# Tuning a helical minibinder against a TetR-family regulator

A tryptophan sits on one helix of this target site, among methionine, tyrosine and phenylalanine side chains, with acidic residues nearby. The target is a TetR-family transcriptional regulator from Micrococcales, and the starting design was a 63-residue minibinder that laid two helices against it.

Target sequence: MTEGAGMRRLGREGLLKESLSALAENSQASMLEIASAIGVGRTTLYRHFGDREALVAEVARLGARMFGRAVLDARPEAGTGLEAVERMCERLFALPEVLTLMFADDPIVTDDAFAEAAPDGSDDDVLEWVIARGQADGSITEEVPVTWAAMYVFLTIGSGHLFGLSEDSAEPERRRRALELTIRAVRKTLAAD

Starting binder: KDSKTAFYLQLWQIVLPLAKPLAEDSDDSDPEDFYILLNELIAEVADLFFDDDDDDDFKKKKK

The two are predicted to dock like this:
């Protein structure tokens, strides 16, 4: 196991973040393929993580933590509830690799990863809290239950992300469009009035 | 203890096989059609979860 001048030098956290990116590009990548994508030796990954299953589990937990952090960084307490939901959409769309790992048909960032990211079992669903606040402040319609609106927002984010992943043409333009359509759908469905 | 995000990911796995063909067949010239069809699908899935006869497709599909 060498880290010679021709190979990237990454700490364990850097290796994990780069592995997340590699798995977002190819969720079926072998340890050799992940190491090649990062620019490190396969032995380096085995030394830090043990095996592929262990690396993938840590990537999943990292993805779940990045998702939760983005939700909090959207400042859910600021402005109207609807504005907070819109900021959450914007923050989450800035994490295309995490969304890819979550919304795939064979996902790496799974329900187990979210459960492990909140090991105290706390019931801290920020999205529902923001929606309830929006209903109270008059920005979000009261015609649907909070839980319905939360499911709608979450599924619409996944669908917008799926739309943004279409073929290889105009990728930055398509992702901006995907976010725009996602926010438009949320406004049309949930805005009061 | 289940997180709400974990629950929503399980619901996404119900939506995905229905949404994926729509996304793969859409083109940039008319993204409105994808938006309309997909929002109708999402609303139907959400309504099934809130059916008063809640005995309840979600539990069967969760398994």
């Amino acid at each position: 196991m060498t880290e010679g001048a021709g190979m990237r030098r990454l700490g364990r956290e850097g290796l994990l973040k780069e592995s997340l990116s590699a798995l977002a590009e190819n969720s079926q990548a072998s340890m050799l393929e992940i190491a090649s994508a990062i620019g490190v030796g396969r032995t380096t990954l085995y030394r830090h993580f043990g095996d592929r299953e262990a690396l993938v589990a840590e990537v999943a937990r990292l993805g779940a933590r990045m998702f939760g952090r983005a939700v909090l960084d959207a400042r859910p307490e600021a402005g109207t509830g609807l504005e907070a939901v819109e900021r959450m959409c914007e923050r989450l769309f800035a994490l295309p690799e995490v969304l890819t790992l979550m919304f795939a048909d064979d996902p790496i960032v799974t329900d187990d990863a979210f459960a492990e990211a909140a090991p105290d079992g706390s019931d801290d669903d920020v999205l529902e809290w923001v929606i309830a606040r929006g209903q109270a402040d008059g920005s979000i319609t009261e015609e649907v239950p909070v839980t319905w609106a939360a499911m709608y927002v979450f599924l619409t984010i996944g669908s917008g992300h799926l739309f943004g992943l279409s073929e290889d043409s105009a990728e930055p333009e398509r992702r901006r469009r995907a976010l725009e359509l996602t926010i438009r759908a949320v406004r049309k469905t949930l805005a009061a009035d | 203890k289940d997180s709400k995000t974990a629950f929503y990911l399980q619901l996404w796995q119900i939506v995905l096989p229905l949404a994926k063909p729509l996304a793969e067949d859409s083109d940039d010239s008319d993204p409105e059609d994808f938006y309309i069809l997909l929002n109708e699908l999402i609303a139907e899935v959400a309504d099934l979860f809130f059916d008063d006869d809640d005995d309840d497709d979600f539990k069967k599909k969760k398994k």

Every structure and binding effect here was computed, and none was measured. A script chose the substitutions, and each design was made from, and compared with, the best so far, called the incumbent. Residues numbered up to 63 are the binder's, and every higher number belongs to the target.

## 1. T5I

T5, early in the binder's first helix, lay against the target's F114 and F154. Binding was evaluated for T5I, which was predicted to help.

I5 kept both contacts and added a backbone hydrogen bond to D124, though Q10 lost its bond to D111 and I42 left T156. Isoleucine is branched like threonine but wholly nonpolar, which probably suited the aromatic rings. This design became the incumbent.

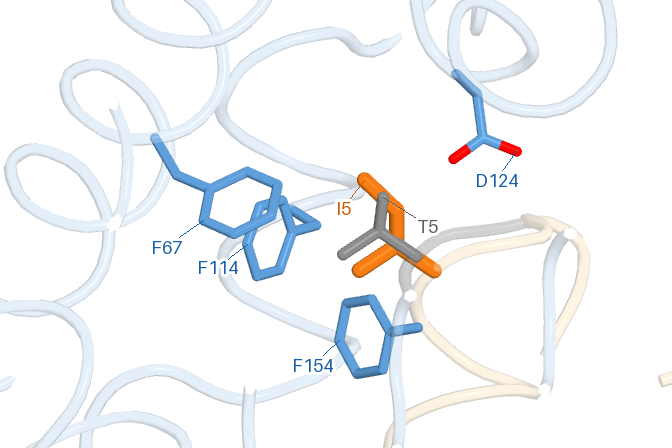
T5I beside target F67, F114, D124 and F154, with the old side chain gray, the new one orange and target residues blue. Throughout, dashed lines are the polar contacts of just the one model drawn; the text counts only contacts that most of the models share.

## 2. A43V and F50Q

A43, on the second helix, touched the target's W148, and F50, in the following loop, touched W148 and M151. With A43V and F50Q together, predicted affinity improved.

V43 reached Y152 as well as W148. Q50 rested on P145 and W148 and hydrogen-bonded to T147, while W12 and L16 gained contact with L162. Valine may have filled spare room, and glutamine may have suited a partly polar edge, but neither was tested alone. Both were carried forward.

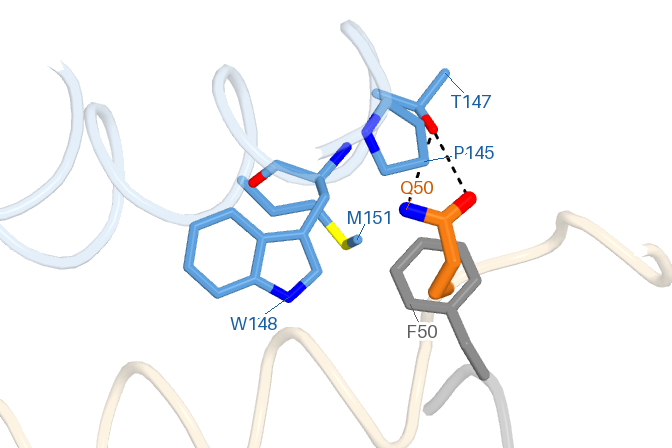
F50Q with target P145, T147, W148 and M151.

## 3. W12Y

W12, in the middle of the first helix, hydrogen-bonded to the target's F103 backbone and nestled among F103, L155, G158, S159 and L162. With W12Y, the binder was predicted to hold the target far less firmly.

No reliable pose emerged. Tyrosine is smaller and places its hydrogen-bond donor differently, so it plausibly could not replace the indole's fit. The incumbent stayed.

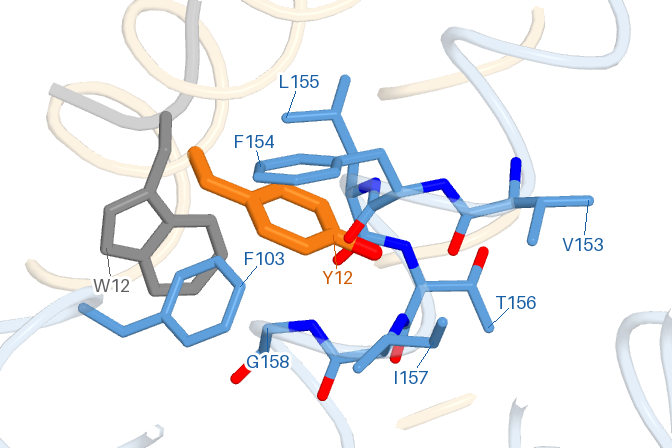
W12Y laid onto the earlier pose, near target F103, F154, L155 and G158.

## 4. L9V

L9, on the first helix, contacted the target's M102, T110, F114 and F154. For L9V, the predicted outcome was a loss of affinity.

V9 retained only F154, and a new contact between I5 and F67 apparently did not compensate. Valine was probably too short to span this patch, and L9 was kept.

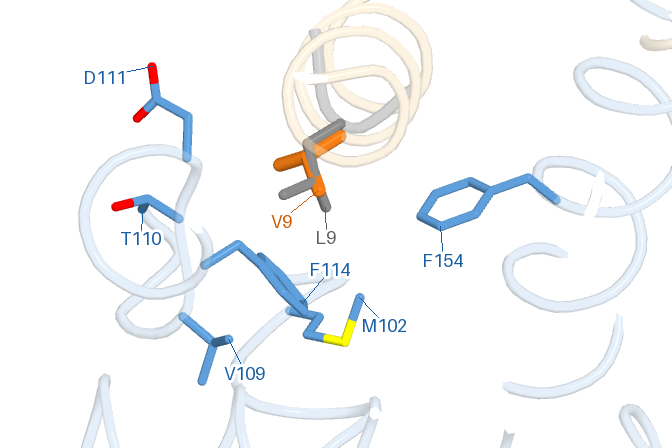
L9V with target M102, T110, F114 and F154.

## 5. L16G and E32D

L16, on the first helix, leaned on the target's D105 and L162, while E32, on the second, formed a salt bridge with R184. The computed outcome of L16G with E32D was a large loss of binding.

The complex could not be modelled with confidence. Glycine removes packing and tends to destabilize helices, and aspartate shortens the reach of the charge. Either could have been responsible, and neither was kept.

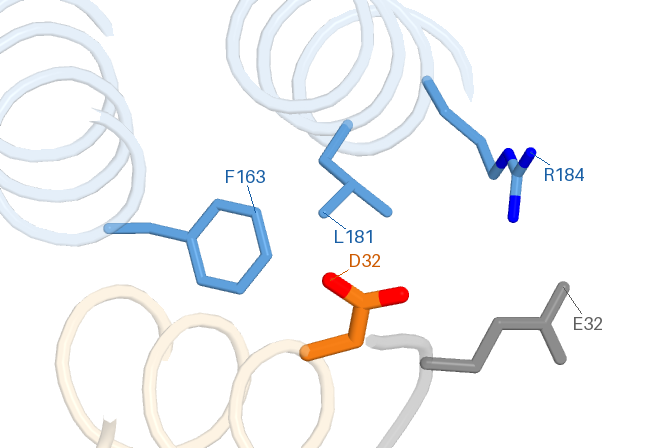
E32D laid onto the earlier pose, with target F163, L181 and R184.

## 6. A23W and D27W

A23, late in the first helix, touched the target's L162, and D27, in the connecting loop, made a salt bridge with R174. The prediction flagged affinity as down for A23W with D27W.

W23 still touched L162, and W27 lay against F163, S166 and R174, but the salt bridge was gone. So were the contacts of L11 with L155, L16 with L162 and A46 with M151. The added bulk may have shifted the binder, though the substitutions could not be separated. The pair was dropped.

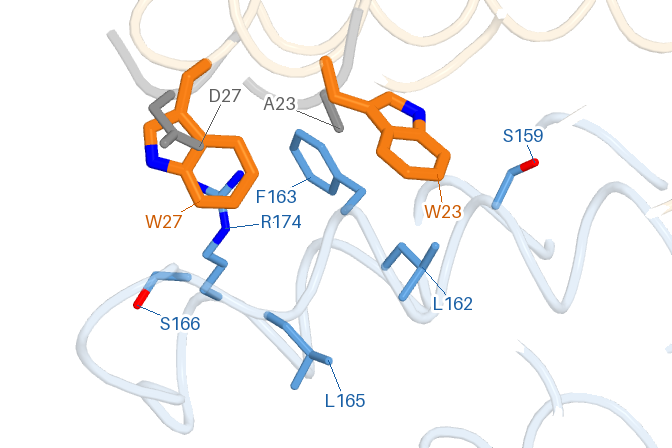
A23W and D27W near target L162, F163, S166 and R174.

## 7. Y8I

Y8, on the first helix, hydrogen-bonded to the target's E128 and packed against A150, M151 and F154. Y8I was evaluated next and was predicted to hurt binding badly.

I8 kept M151 and F154 but lost A150 and the hydrogen bond, and W12 slipped off L162. This position seemed to need tyrosine's combination of a ring and a polar tip, so Y8 remained.

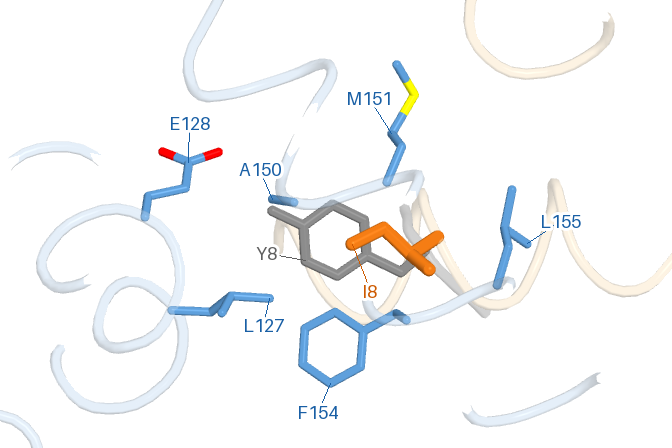
Y8I with target E128, A150, M151 and F154.

## 8. K4S and A46H

K4, at the start of the first helix, formed a salt bridge with the target's E128 and a backbone hydrogen bond to D124. A46, late in the second helix, sat against W148 and M151. With K4S and A46H, predicted affinity was severely compromised.

S4 kept the backbone bond and hydrogen-bonded to E128, and H46 kept alanine's neighbors. F34 gained S159, but F7 lost M151, L16 lost L162 and V43 lost Y152. Lost charge or crowding by histidine could have contributed. Both substitutions were discarded.

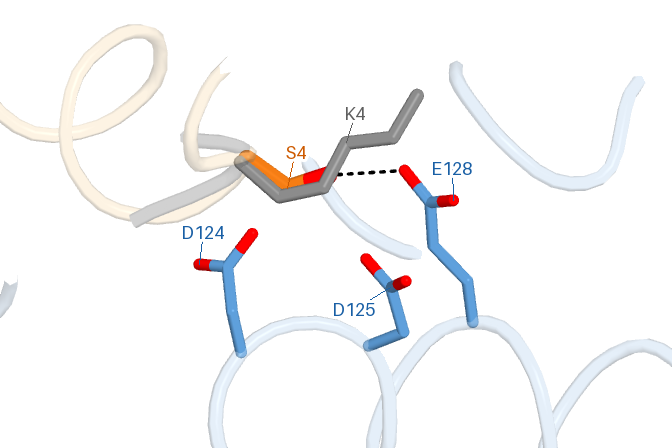
K4S with target D124, D125 and E128.

## 9. K4Q and A46F

The same positions changed again, K4 beside the target's D124 and E128, and A46 against W148 and M151. With K4Q and A46F, the binder was expected to hold the target much less firmly.

There was no trustworthy pose to inspect. Glutamine removed a charge and phenylalanine added bulk, leaving the cause ambiguous. The incumbent stood.

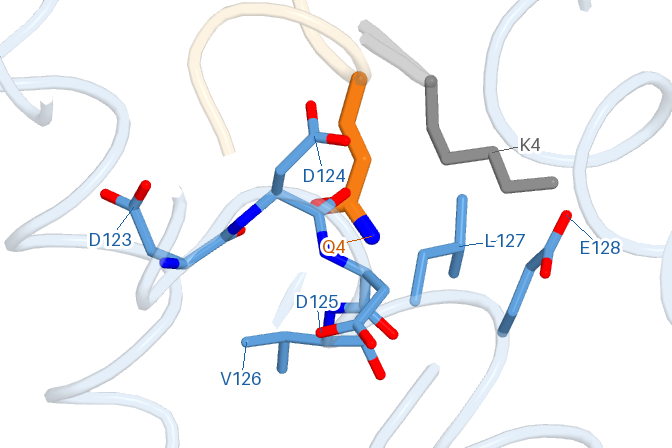
K4Q laid onto the earlier pose, near target D123, D124, D125 and E128.

## 10. K4F

Here K4 changed alone, giving up the side chain that paired with the target's E128. The predicted outcome for K4F was a steep loss of affinity.

Its binding mode was unresolved. A large nonpolar ring is probably a poor partner for clustered carboxylates, and lysine was retained.

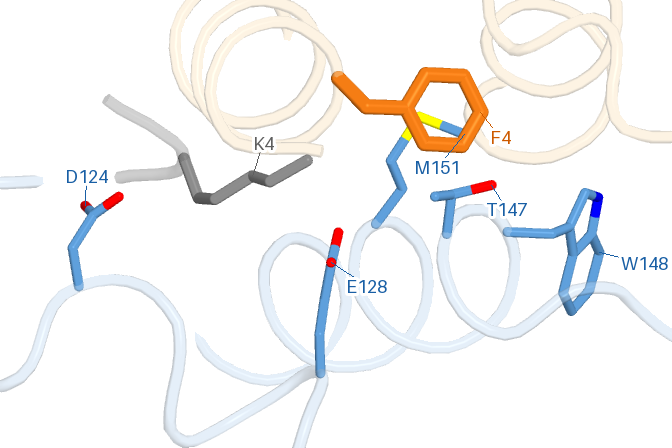
K4F laid onto the earlier pose, with target D124, E128, T147, W148 and M151.

## 11. L9N and L11Y

On the first helix, L9 contacted the target's M102, T110, F114 and F154, and L11 touched M151 and L155. The modelled outcome of L9N with L11Y was a major loss of binding.

No dependable structure resulted. A short polar residue at position 9 would be expected to pack poorly, consistent with L9V, but L11Y may also have contributed. Both leucines stayed.

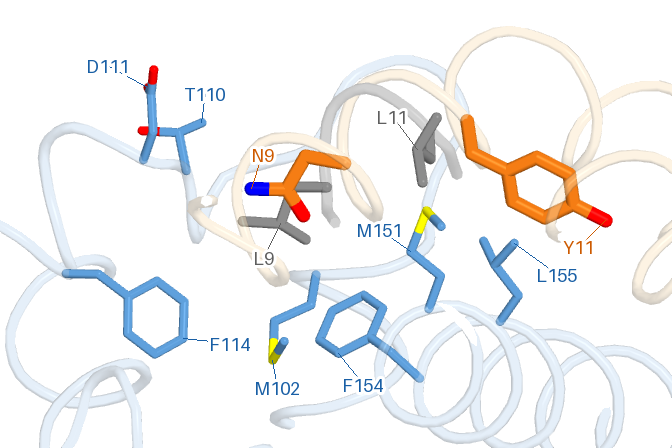
L9N and L11Y laid onto the earlier pose, near target M102, F114, M151, F154 and L155.

## 12. K4N

K4, the partner of the target's D124 and E128, was again replaced alone. For K4N, predicted affinity came out essentially flat.

N4 kept the backbone bond to D124 and traded the salt bridge for a hydrogen bond to D125. I5 picked up F67 and F154, while L11 lost L155. The positive charge therefore seemed dispensable when other contacts could stand in. With no clear gain, the incumbent was unchanged.

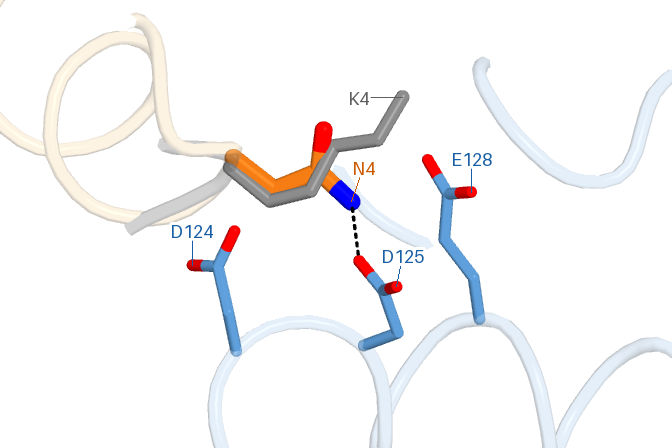
K4N with target D124, D125 and E128.

## 13. A46Y

A46, whose methyl group met the target's W148 and M151, now changed by itself. Binding was evaluated for A46Y, which was predicted to hurt it greatly.

Y46 kept those contacts and hydrogen-bonded to T147, but F7 lost M151, V43 lost Y152 and D47 lost its hydrogen bond to W148. The ring probably wedged the surfaces apart. Similar crowding could explain designs 8 and 9, without clearing their position 4 substitutions. Alanine was kept.

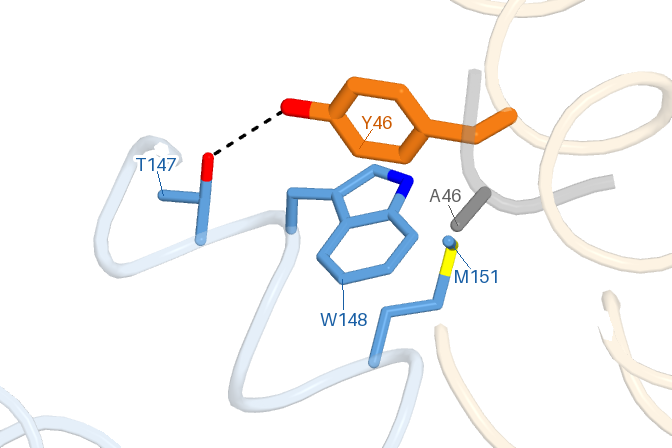
A46Y with target T147, W148 and M151.

## 14. Y35F and N39Q

On the second helix, Y35 touched the target's L181 and A185, and N39 lay against Y152 and hydrogen-bonded to it. Predicted affinity improved for Y35F with N39Q.

F35 added G160 and F163 to its contacts. Q39 kept Y152, reached A185 and hydrogen-bonded to T156. Losing the hydroxyl may have let the ring settle into nonpolar surroundings, while the longer amide reached further. The credit could not be divided, and both joined the incumbent.

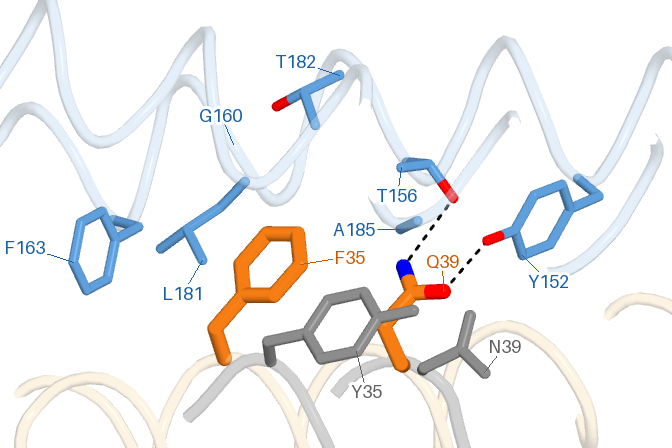
Y35F and N39Q near target Y152, T156, G160, F163, L181 and A185.

## 15. W12Y

In the updated incumbent, W12 still bonded to the target's F103 backbone and contacted F103, L155, G158, S159 and L162. With W12Y, the binder was predicted to grip the target far less firmly.

This time a pose was available. Y12 touched F103, L155 and G158, but lost S159 and L162 and bonded to the G158 backbone instead. I5 traded packing on D124 for F154, and L9 gained F103. Tyrosine apparently filled the pocket less completely, so W12 stayed.

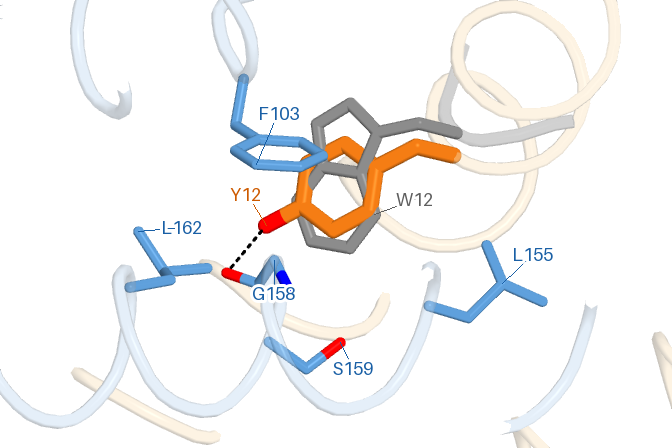
W12Y with target F103, L155, G158, S159 and L162.

## What this target wants

The best overall was design 14, carrying T5I, Y35F, N39Q, A43V and F50Q. Its interface was modelled with confidence, and its predicted binding was far better than the starting design's.

Final binder: KDSKIAFYLQLWQIVLPLAKPLAEDSDDSDPEDFFILLQELIVEVADLFQDDDDDDDFKKKKK

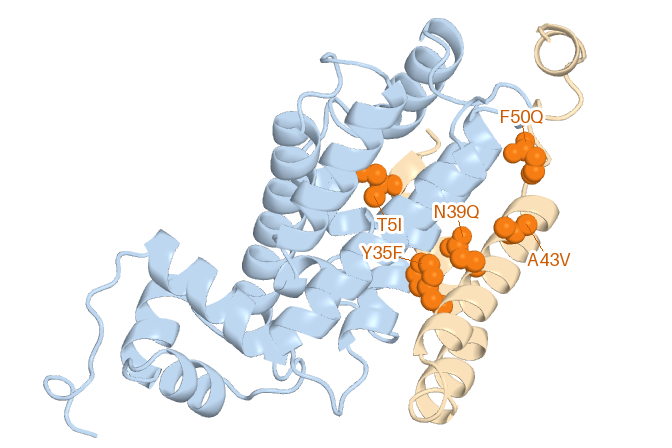
The final complex, with the target pale blue, the binder pale orange and side chains that differ from the start as orange spheres.

On the binder's first helix, the predictions favored nonpolar I5 and full-length L9 against the target's F114 patch, Y8 bridging M151 and F154 to E128, and W12 in the pocket by F103. Position 4 suited lysine or asparagine beside the acidic cluster.

On and just beyond the second helix, they favored F35 near F163, Q39 bonding to Y152 and T156, and V43 and Q50 around W148, each supported only as part of a pair. Position 46 did best as a small alanine.

The predictions argued against shrinking positions 8, 9 or 12, or placing a ring at 4 or 46. They also disfavored L16G with E32D, and paired tryptophans at 23 and 27. A new contact was not enough when it came at the cost of neighboring ones.